# Fitting a helical minibinder to a DUF5615 protein

A surface that mixes charge with grease poses an awkward chemical problem. Covering its hydrophobic side chains is favorable, but covering the charged groups beside them takes away water that has to be replaced by other partners. The site considered here, on a bacterial DUF5615 domain-containing protein, is such a surface. Its strands carry arginines among hydrophobic residues, and a helix adds a tyrosine flanked by polar groups.

The target sequence is: MKFLVDVGVGKKVETWLKENGFDVLSVRDIDSRAKDSQILRWAVDQQRIMITMDKDFGELVYNTGMHHAGVLILRLEDADSDTKVEVTKKILTEYHDRIESHFCVFQGGRLRIRG

The starting binder, 94 residues long, is: MPKGLRRRDRRLIRRQKREIKRDLRALLEEAEGFTDEDDDLAFEKLWQIADYNHNKYKPKLSSPEAVQEAVKVLWEEGWKFWDAYDELMRRKRQ

In silico complex, binder last:
């Protein structure tokens, strides 16, 4: 599984993913000021699951109709970095085979998957 | 609402907004009877409502900018619904 991690998700999540054998690119390392449309294009071109805290990515995906490798939106209120890591771990442990190519929203302690 | 949109497109987008708000309010009322086992159903119904409204209005809009604004409105209303749904289900567990 390959990931593209948005700036707002944070370094601890990136590190946890790398330590667990995933191929990770960070938006921060490419261009921390990239527009959402450019970030989505990078994720699609490289067939990476996009992880973001920004709900507006869903609107962009829907409007462009791009065939993505997966989009995971984390809707976490006031979460610290450790919470973000725990949520990511929970999602990958419990839903490993259901997130590729899907639009997913984690909110209220539950993952919701379109499709 | 962008000022550069044609008057007809703005009117259509406002109508779409009213229709999706009505449909989502009805879904939230239906959800009063839902349990945690209905969460996947609720999410699917949300998408069905959004897709229906989008497909109904997209062919009537005259520019890509109008379509983009219409999608933005649908997503804003969808997120309002989902936040309300999540709060409703949380209260049931107390």
């Amino acid at each position: 599984m390959k990931f593209l991690v948005d700036v707002g998700v944070g370094k601890k999540v990136e590190t946890w993913l790398k330590e667990n054998g995933f191929d990770v690119l960070s938006v921060r390392d490419i261009d921390s000021r990239a527009k959402d449309s450019q970030i989505l294009r990078w994720a699609v071109d490289q067939q990476r699951i996009m992880i973001t805290m920004d709900k507006d990515f869903g609107e962009l995906v829907y409007n462009t109709g791009m065939h993505h490798a997966g989009v995971l939106i984390l809707r976490l209120e006031d979460a610290d970095s450790d919470t973000k890591v725990e949520v990511t771990k929970k999602i990958l442990t419990e839903y490993h085979d259901r997130i590729e190519s899907h639009f997913c929203v984690f909110q209220g302690g539950r993952l919701r998957i379109r499709g | 609402m962008p000022k550069g949109l044609r008057r007809r497109d703005r009117r259509l987008i406002r109508r779409q907004k009213r229709e999706i708000k009505r449909d989502l309010r009805a879904l939230l009322e239906e959800a009063e009877g839902f349990t945690d086992e209905d969460d996947d159903l609720a999410f699917e119904k949300l998408w069905q409502i959004a897709d229906y409204n989008h497909n109904k209005y997209k062919p009537k809009l005259s520019s890509p900018e109008a379509v983009q604004e219409a999608v933005k409105v649908l997503w804003e209303e969808g997120w309002k619904f989902w936040d309300a749904y999540d709060e409703l289900m949380r209260r049931k567990r107390q």

Nothing here is measured at the bench; all structures and outcomes are computed predictions.

The binder meets the target with its second and third helices. Helix 2 runs past the target's Arg110, Arg112 and Arg114 toward Tyr62. Helix 3 lies against the target helix from Lys55 to Asn63 and reaches strand residues such as Arg75 and Gln107. Each variant makes one edit to the parent sequence, meaning the best design so far, and is compared with it.

Variant 1. The predicted binding call for aspartate 39 to glycine is a large loss. In the parent sequence, this helix 2 aspartate rests against the target's Arg110 and forms salt bridges with Arg110 and Arg112. With glycine, the binder has no reliably modelled position on the target. Losing the negative charge is a likely cause, although glycine may also loosen the helix.

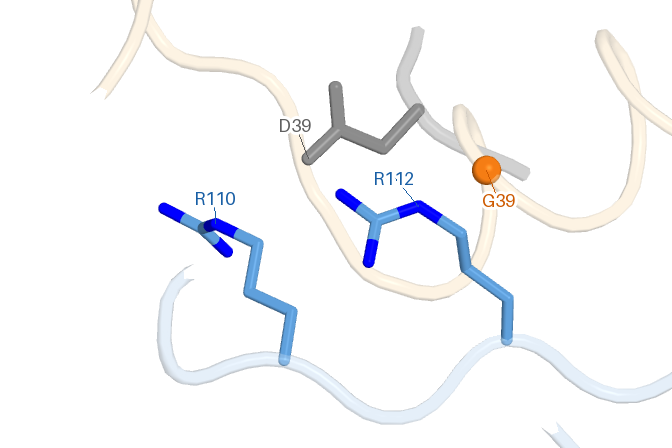
Aspartate 39 to glycine beside the target's Arg110 and Arg112, with the old side chain in gray, the new residue in orange and target residues in blue. Only one of the repeated predictions is pictured each time, with dashes for its possible hydrogen bonds; a bond that most other predictions lack is treated as absent in the text.

Variant 2. After histidine 54 to tyrosine, modelled binding to the target is about unchanged. Either ring at this helix 2 position leans on the target's Tyr62, and the binder's Val71 picks up a contact with the target's Glu59. The larger ring seems to do much the same job, and histidine stays.

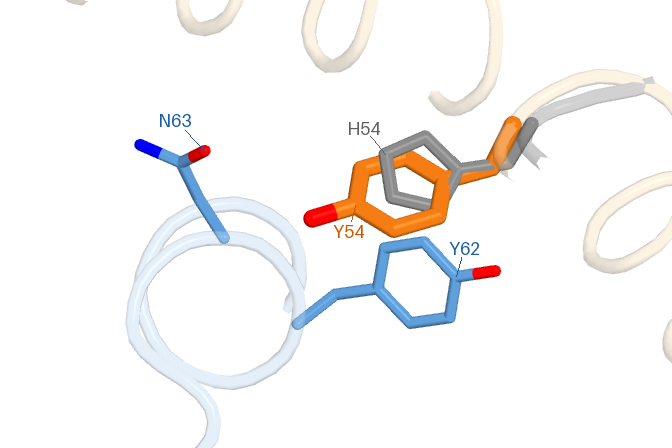
Histidine 54 to tyrosine, with the target's Tyr62 and Asn63.

Variant 3. Valine 71 to tyrosine is classified as affinity-reducing in the prediction. Like valine, the tyrosine on helix 3 sits against the target's Tyr62 and Asn63, but the binder's His54 loses its own contact with Tyr62. A bulky ring here may disturb the neighboring packing without reaching any new partner.

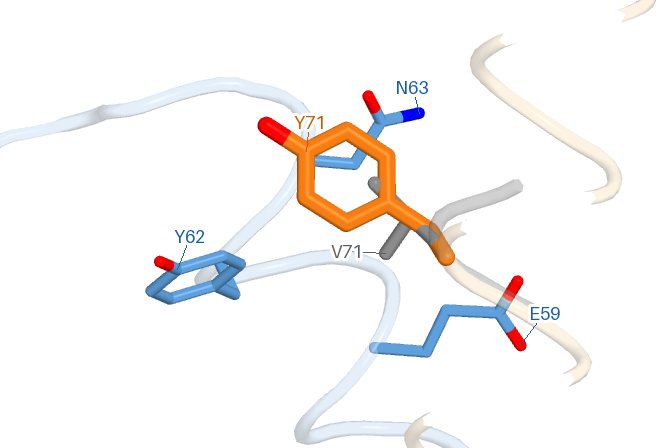
Valine 71 to tyrosine, with the target's Glu59, Tyr62 and Asn63.

Variant 4. The computed effect of valine 71 to leucine is reduced target engagement relative to the parent sequence. Leucine also keeps the contacts with the target's Tyr62 and Asn63, while the binder's Lys72 comes away from the target's Glu59. Both larger residues cost a neighbor its contact, which suggests that room is limited against this target helix. Valine stays.

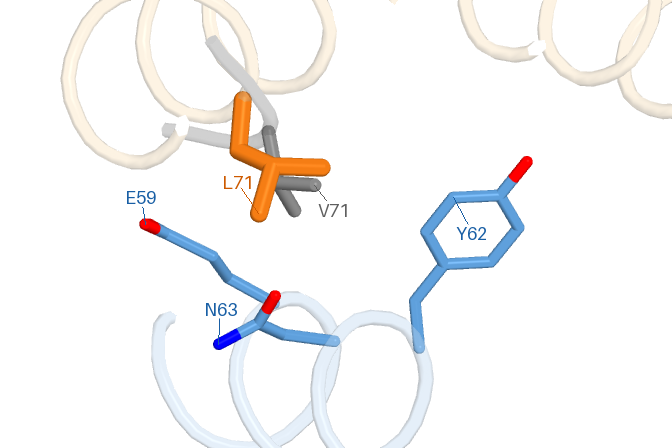
Valine 71 to leucine, with the target's Glu59, Tyr62 and Asn63.

Variant 5. For phenylalanine 43 to arginine, predicted binding deteriorates sharply. The phenylalanine projects from helix 2 onto the target's Arg112, Ile113 and Arg114, whereas the arginine variant gives no trustworthy arrangement of the complex. An aromatic ring can lie comfortably along arginine side chains; another arginine probably gives up that packing and adds repulsion.

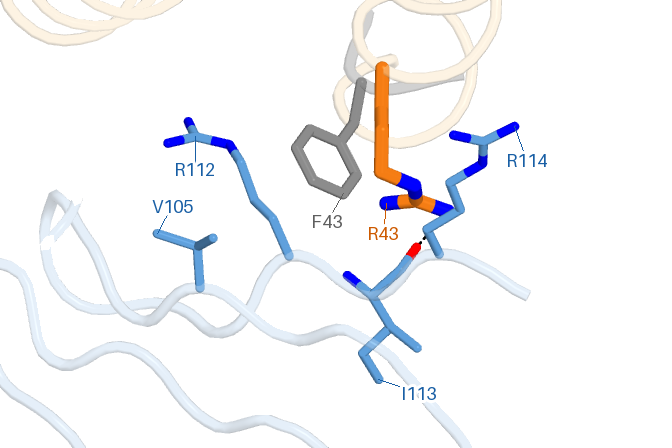
Phenylalanine 43 to arginine, with the target's Val105, Arg112, Ile113 and Arg114.

Variant 6. The predicted binding call for phenylalanine 43 to tryptophan is a large gain. Tryptophan keeps the contacts with the target's Arg112 and Ile113, trades Arg114 for Val105, and forms a hydrogen bond to the backbone of Ile113. The binder's Val71 also meets the target's Glu59. The indole offers a broader face and an NH donor that phenylalanine lacks, a combination that plausibly suits a strand with an available backbone carbonyl. This variant becomes the parent sequence.

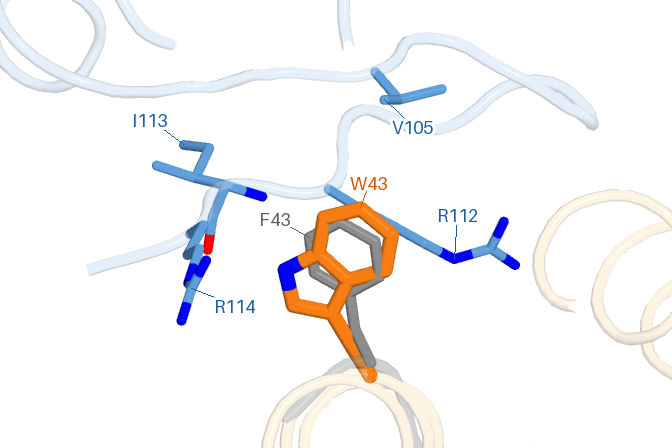
Phenylalanine 43 to tryptophan, with the target's Val105, Arg112, Ile113 and Arg114.

Variant 7. Tryptophan 47 to glutamine is predicted to be strongly affinity-reducing. From helix 2, the tryptophan spans the target's Tyr62, Phe103 and Arg114, linking a helix, a strand and a loop. Glutamine reaches only Arg114, and the binder's Trp43 shifts from the target's Val105 to Arg114. The lost packing against the target's aromatic rings is the likely cost.

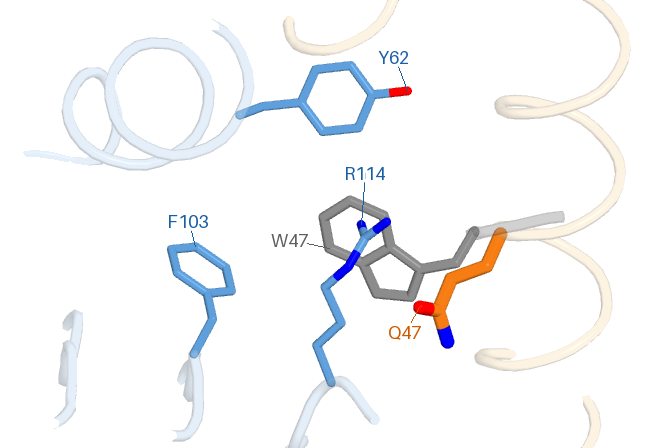
Tryptophan 47 to glutamine, with the target's Tyr62, Phe103 and Arg114.

Variant 8. After tryptophan 47 to aspartate, expected binding is greatly reduced, and the binder cannot be placed with confidence. A negative charge might look attractive near the target's Arg114, but aspartate is short and cannot cover Tyr62 and Phe103 as an indole does. Complementary charge apparently does not substitute for that surface.

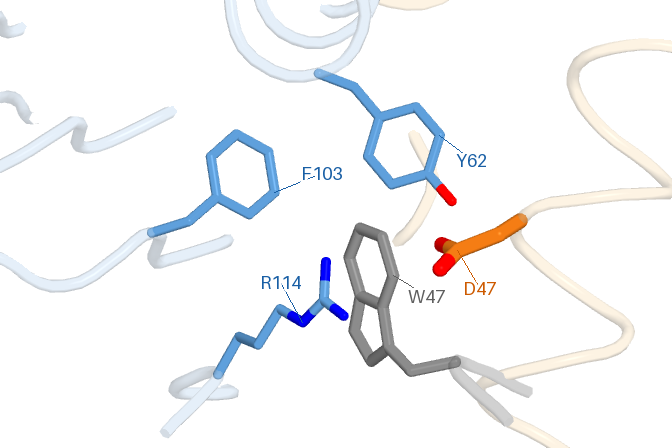
Tryptophan 47 to aspartate, overlaid on the parent's pose, with the target's Tyr62, Phe103 and Arg114.

Variant 9. The computed effect of tryptophan 75 to phenylalanine is improved target engagement. On helix 3, the smaller ring still lies across the target's Gly58, Glu59 and Tyr62, though it no longer reaches Phe103. Glycine leaves a shallow patch on a helix, and phenylalanine may settle there more easily, but the contacts alone do not explain the gain. The edit is carried forward.

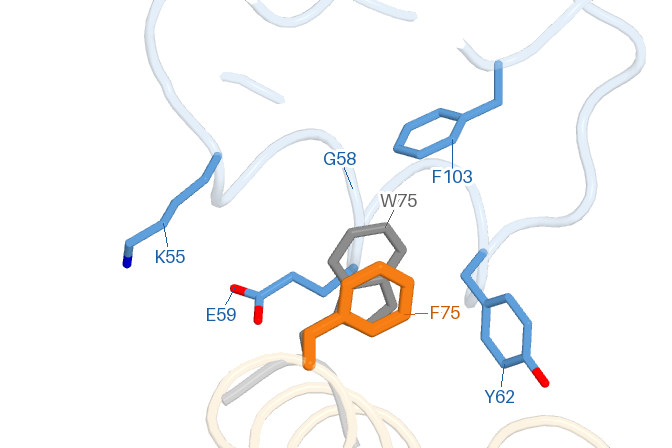
Tryptophan 75 to phenylalanine, with the target's Lys55, Gly58, Glu59, Tyr62 and Phe103.

Variant 10. For tryptophan 47 to alanine, predicted binding falls far below that of the parent sequence. The methyl group only grazes the target's Arg114, and the contacts with Tyr62 and Phe103 disappear. Polar, charged and small nonpolar replacements all fare badly, which points to the large ring itself as the thing that matters.

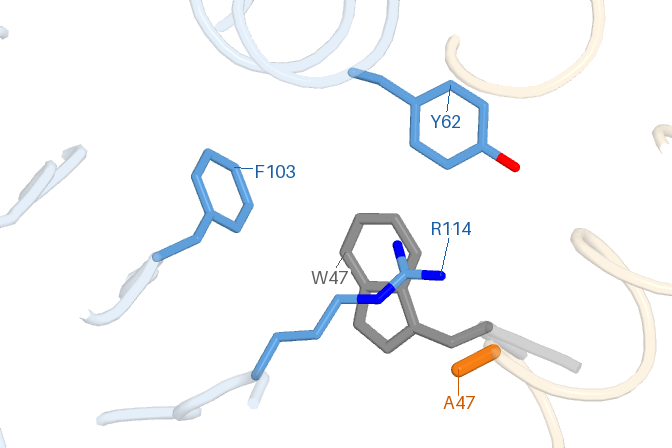
Tryptophan 47 to alanine, with the target's Tyr62, Phe103 and Arg114.

Variant 11. The predicted binding call for arginine 15 to glutamate is essentially no change. This position lies on helix 1, where neither side chain makes a lasting contact with the target. Making the binder more negative seems to offer little when the charge sits away from the target's arginines, and the edit is not kept.

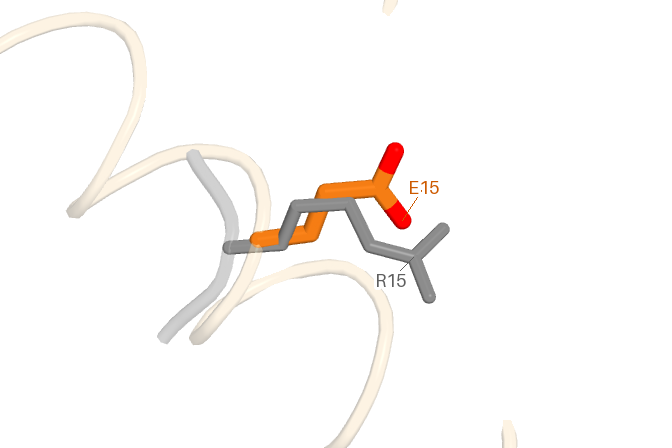
Arginine 15 to glutamate, with no target residue near enough to draw.

Variant 12. After tryptophan 82 to leucine, modelled binding to the target is improved. The tryptophan on helix 3 rests on the target's Arg112; leucine keeps that contact and also meets Gln107. A compact, branched side chain may fit between these strand residues better than a wide, rigid ring. Leu82 joins the parent sequence.

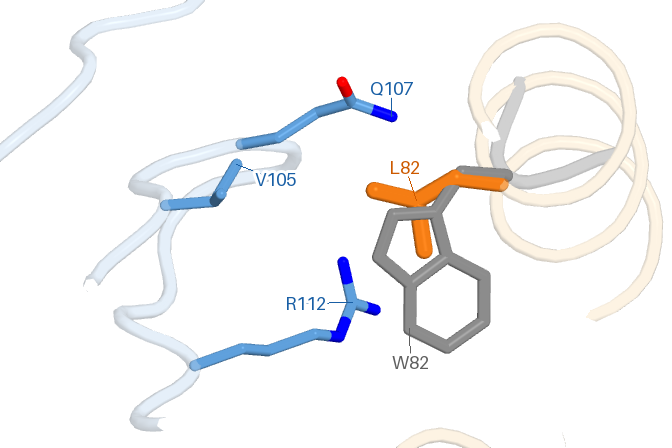
Tryptophan 82 to leucine, with the target's Val105, Gln107 and Arg112.

Variant 13. Tryptophan 43 to aspartate is classified as strongly affinity-reducing in the prediction, and no dependable model of the complex emerges. The edit removes the ring that covers the target's Val105, Arg112 and Ile113, along with the donor for the backbone hydrogen bond. Since both charges do poorly here, the position appears to need aromatic packing despite its charged surroundings.

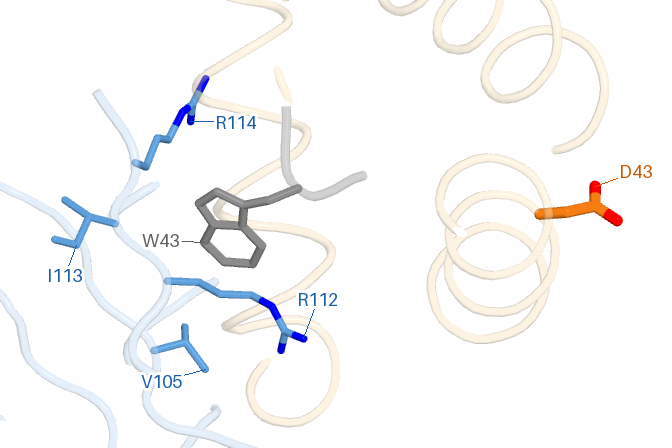
Tryptophan 43 to aspartate, overlaid on the parent's pose, with the target's Val105, Arg112, Ile113 and Arg114.

Variant 14. With aspartate 36 to glutamate, computed target engagement is comparable to that of the parent sequence. The helix 2 aspartate only brushes the target's Arg110 in the current parent, and glutamate does the same. The extra reach creates no salt bridge, and aspartate remains.

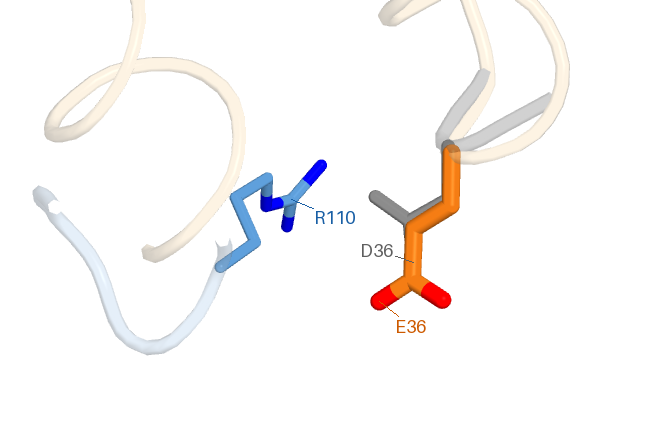
Aspartate 36 to glutamate, with the target's Arg110.

Variant 15. For arginine 15 to glutamate, now in the parent sequence that carries Leu82, predicted binding stays about the same. Once again, neither residue engages the target steadily from helix 1. The result agrees with the earlier test of this edit, and arginine stays.

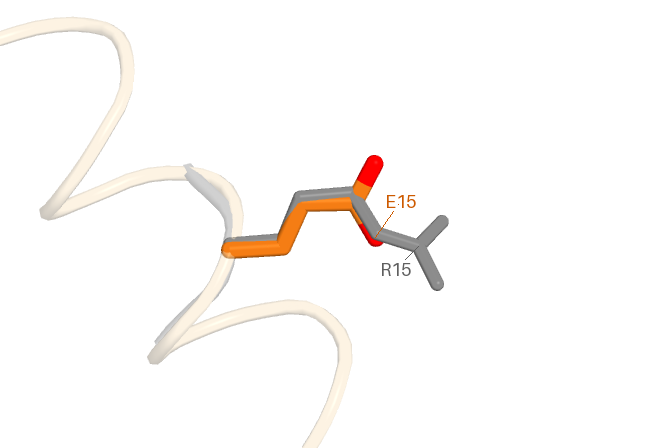
Arginine 15 to glutamate, with no target residue close enough to show.

Variant 16. The predicted binding call for glutamine 68 to alanine is no appreciable change. Glutamine on helix 3 makes only glancing contact with the target's Asn63, as does alanine. The amide therefore seems to contribute little at this edge of the interface.

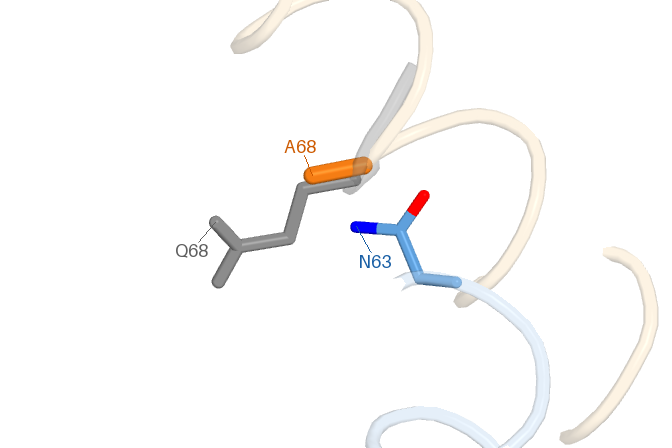
Glutamine 68 to alanine, with the target's Asn63.

Variant 17. After glutamine 68 to methionine, expected binding is about unchanged. Methionine does settle against the target's Glu59 and Asn63, where glutamine hardly reaches Asn63. A nonpolar chain laid on polar rim residues may simply earn little, so added contact need not mean a better design. Glutamine is retained.

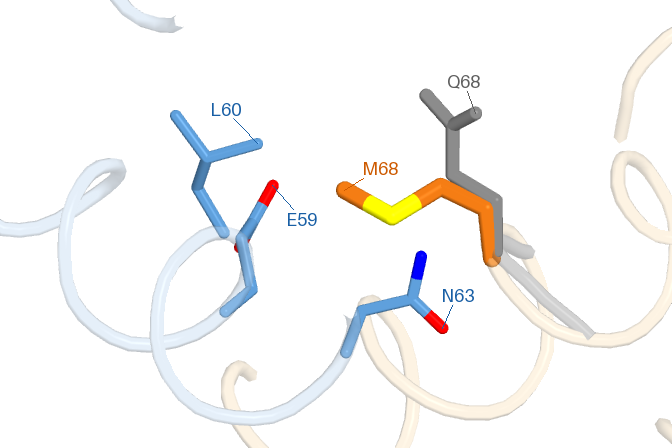
Glutamine 68 to methionine, with the target's Glu59, Leu60 and Asn63.

Variant 18. Valine 71 to serine is predicted to be roughly affinity-neutral. Valine touches the target's Glu59, Tyr62 and Asn63, while serine keeps only Asn63 and adds a hydrogen bond to it. The binder's Lys72 also loses contact with the target's Glu59, as it does in the leucine variant, so that loss alone cannot explain leucine's poorer result. The hydrogen bond may offset the reduced packing, and the position seems to tolerate shrinking better than growing. Valine stays.

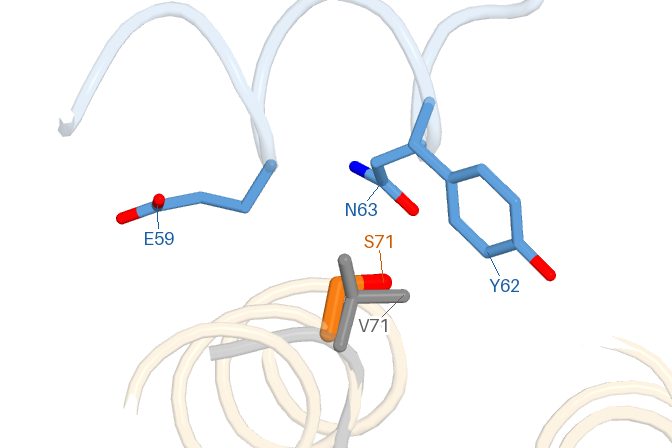
Valine 71 to serine, with the target's Glu59, Tyr62 and Asn63.

The best design overall is variant 12, which combines phenylalanine 43 to tryptophan, tryptophan 75 to phenylalanine and tryptophan 82 to leucine. Its predicted binding is far better than that of the start, and its interface is modelled with confidence.

Its sequence is: MPKGLRRRDRRLIRRQKREIKRDLRALLEEAEGFTDEDDDLAWEKLWQIADYNHNKYKPKLSSPEAVQEAVKVLFEEGWKFLDAYDELMRRKRQ

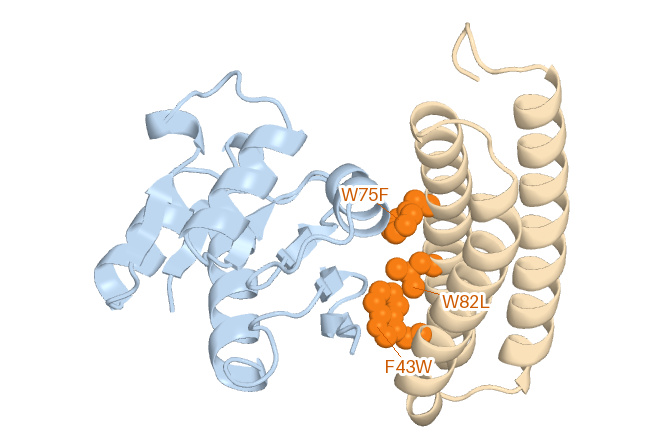
The whole final complex, with the target in pale blue, the binder in pale orange and the side chains that differ from the start as orange spheres.

The predictions favor a binder built around two tryptophans on helix 2. Trp43 covers the target's Val105, Arg112 and Ile113 and bonds to the strand backbone, while the binder's Trp47 spans the target's Tyr62, Phe103 and Arg114. They also favor keeping the binder's Asp39, whose carboxylate pairs with the target's Arg110 and Arg112. On helix 3, moderate size is preferred at the packing positions tested: phenylalanine at 75, leucine at 82, and valine or serine at 71.

Other binder residues complete the modelled interface, though no variant tests them. Asp51, Asp83 and Asp86 form salt bridges with the target's Arg114, Arg75 and Arg112, respectively, and the binder's Trp79 lies against the target's Lys55, Ile73, Arg75 and Val105. Binder positions 15, 36, 54 and 68 are indifferent to the edits tried.

The predictions argue against glycine at binder position 39, either charge at 43, small or polar residues at 47, and extra bulk at 71. What they favor is aromatic rings over the target's hydrophobic patches, with acidic side chains alongside to meet its arginines.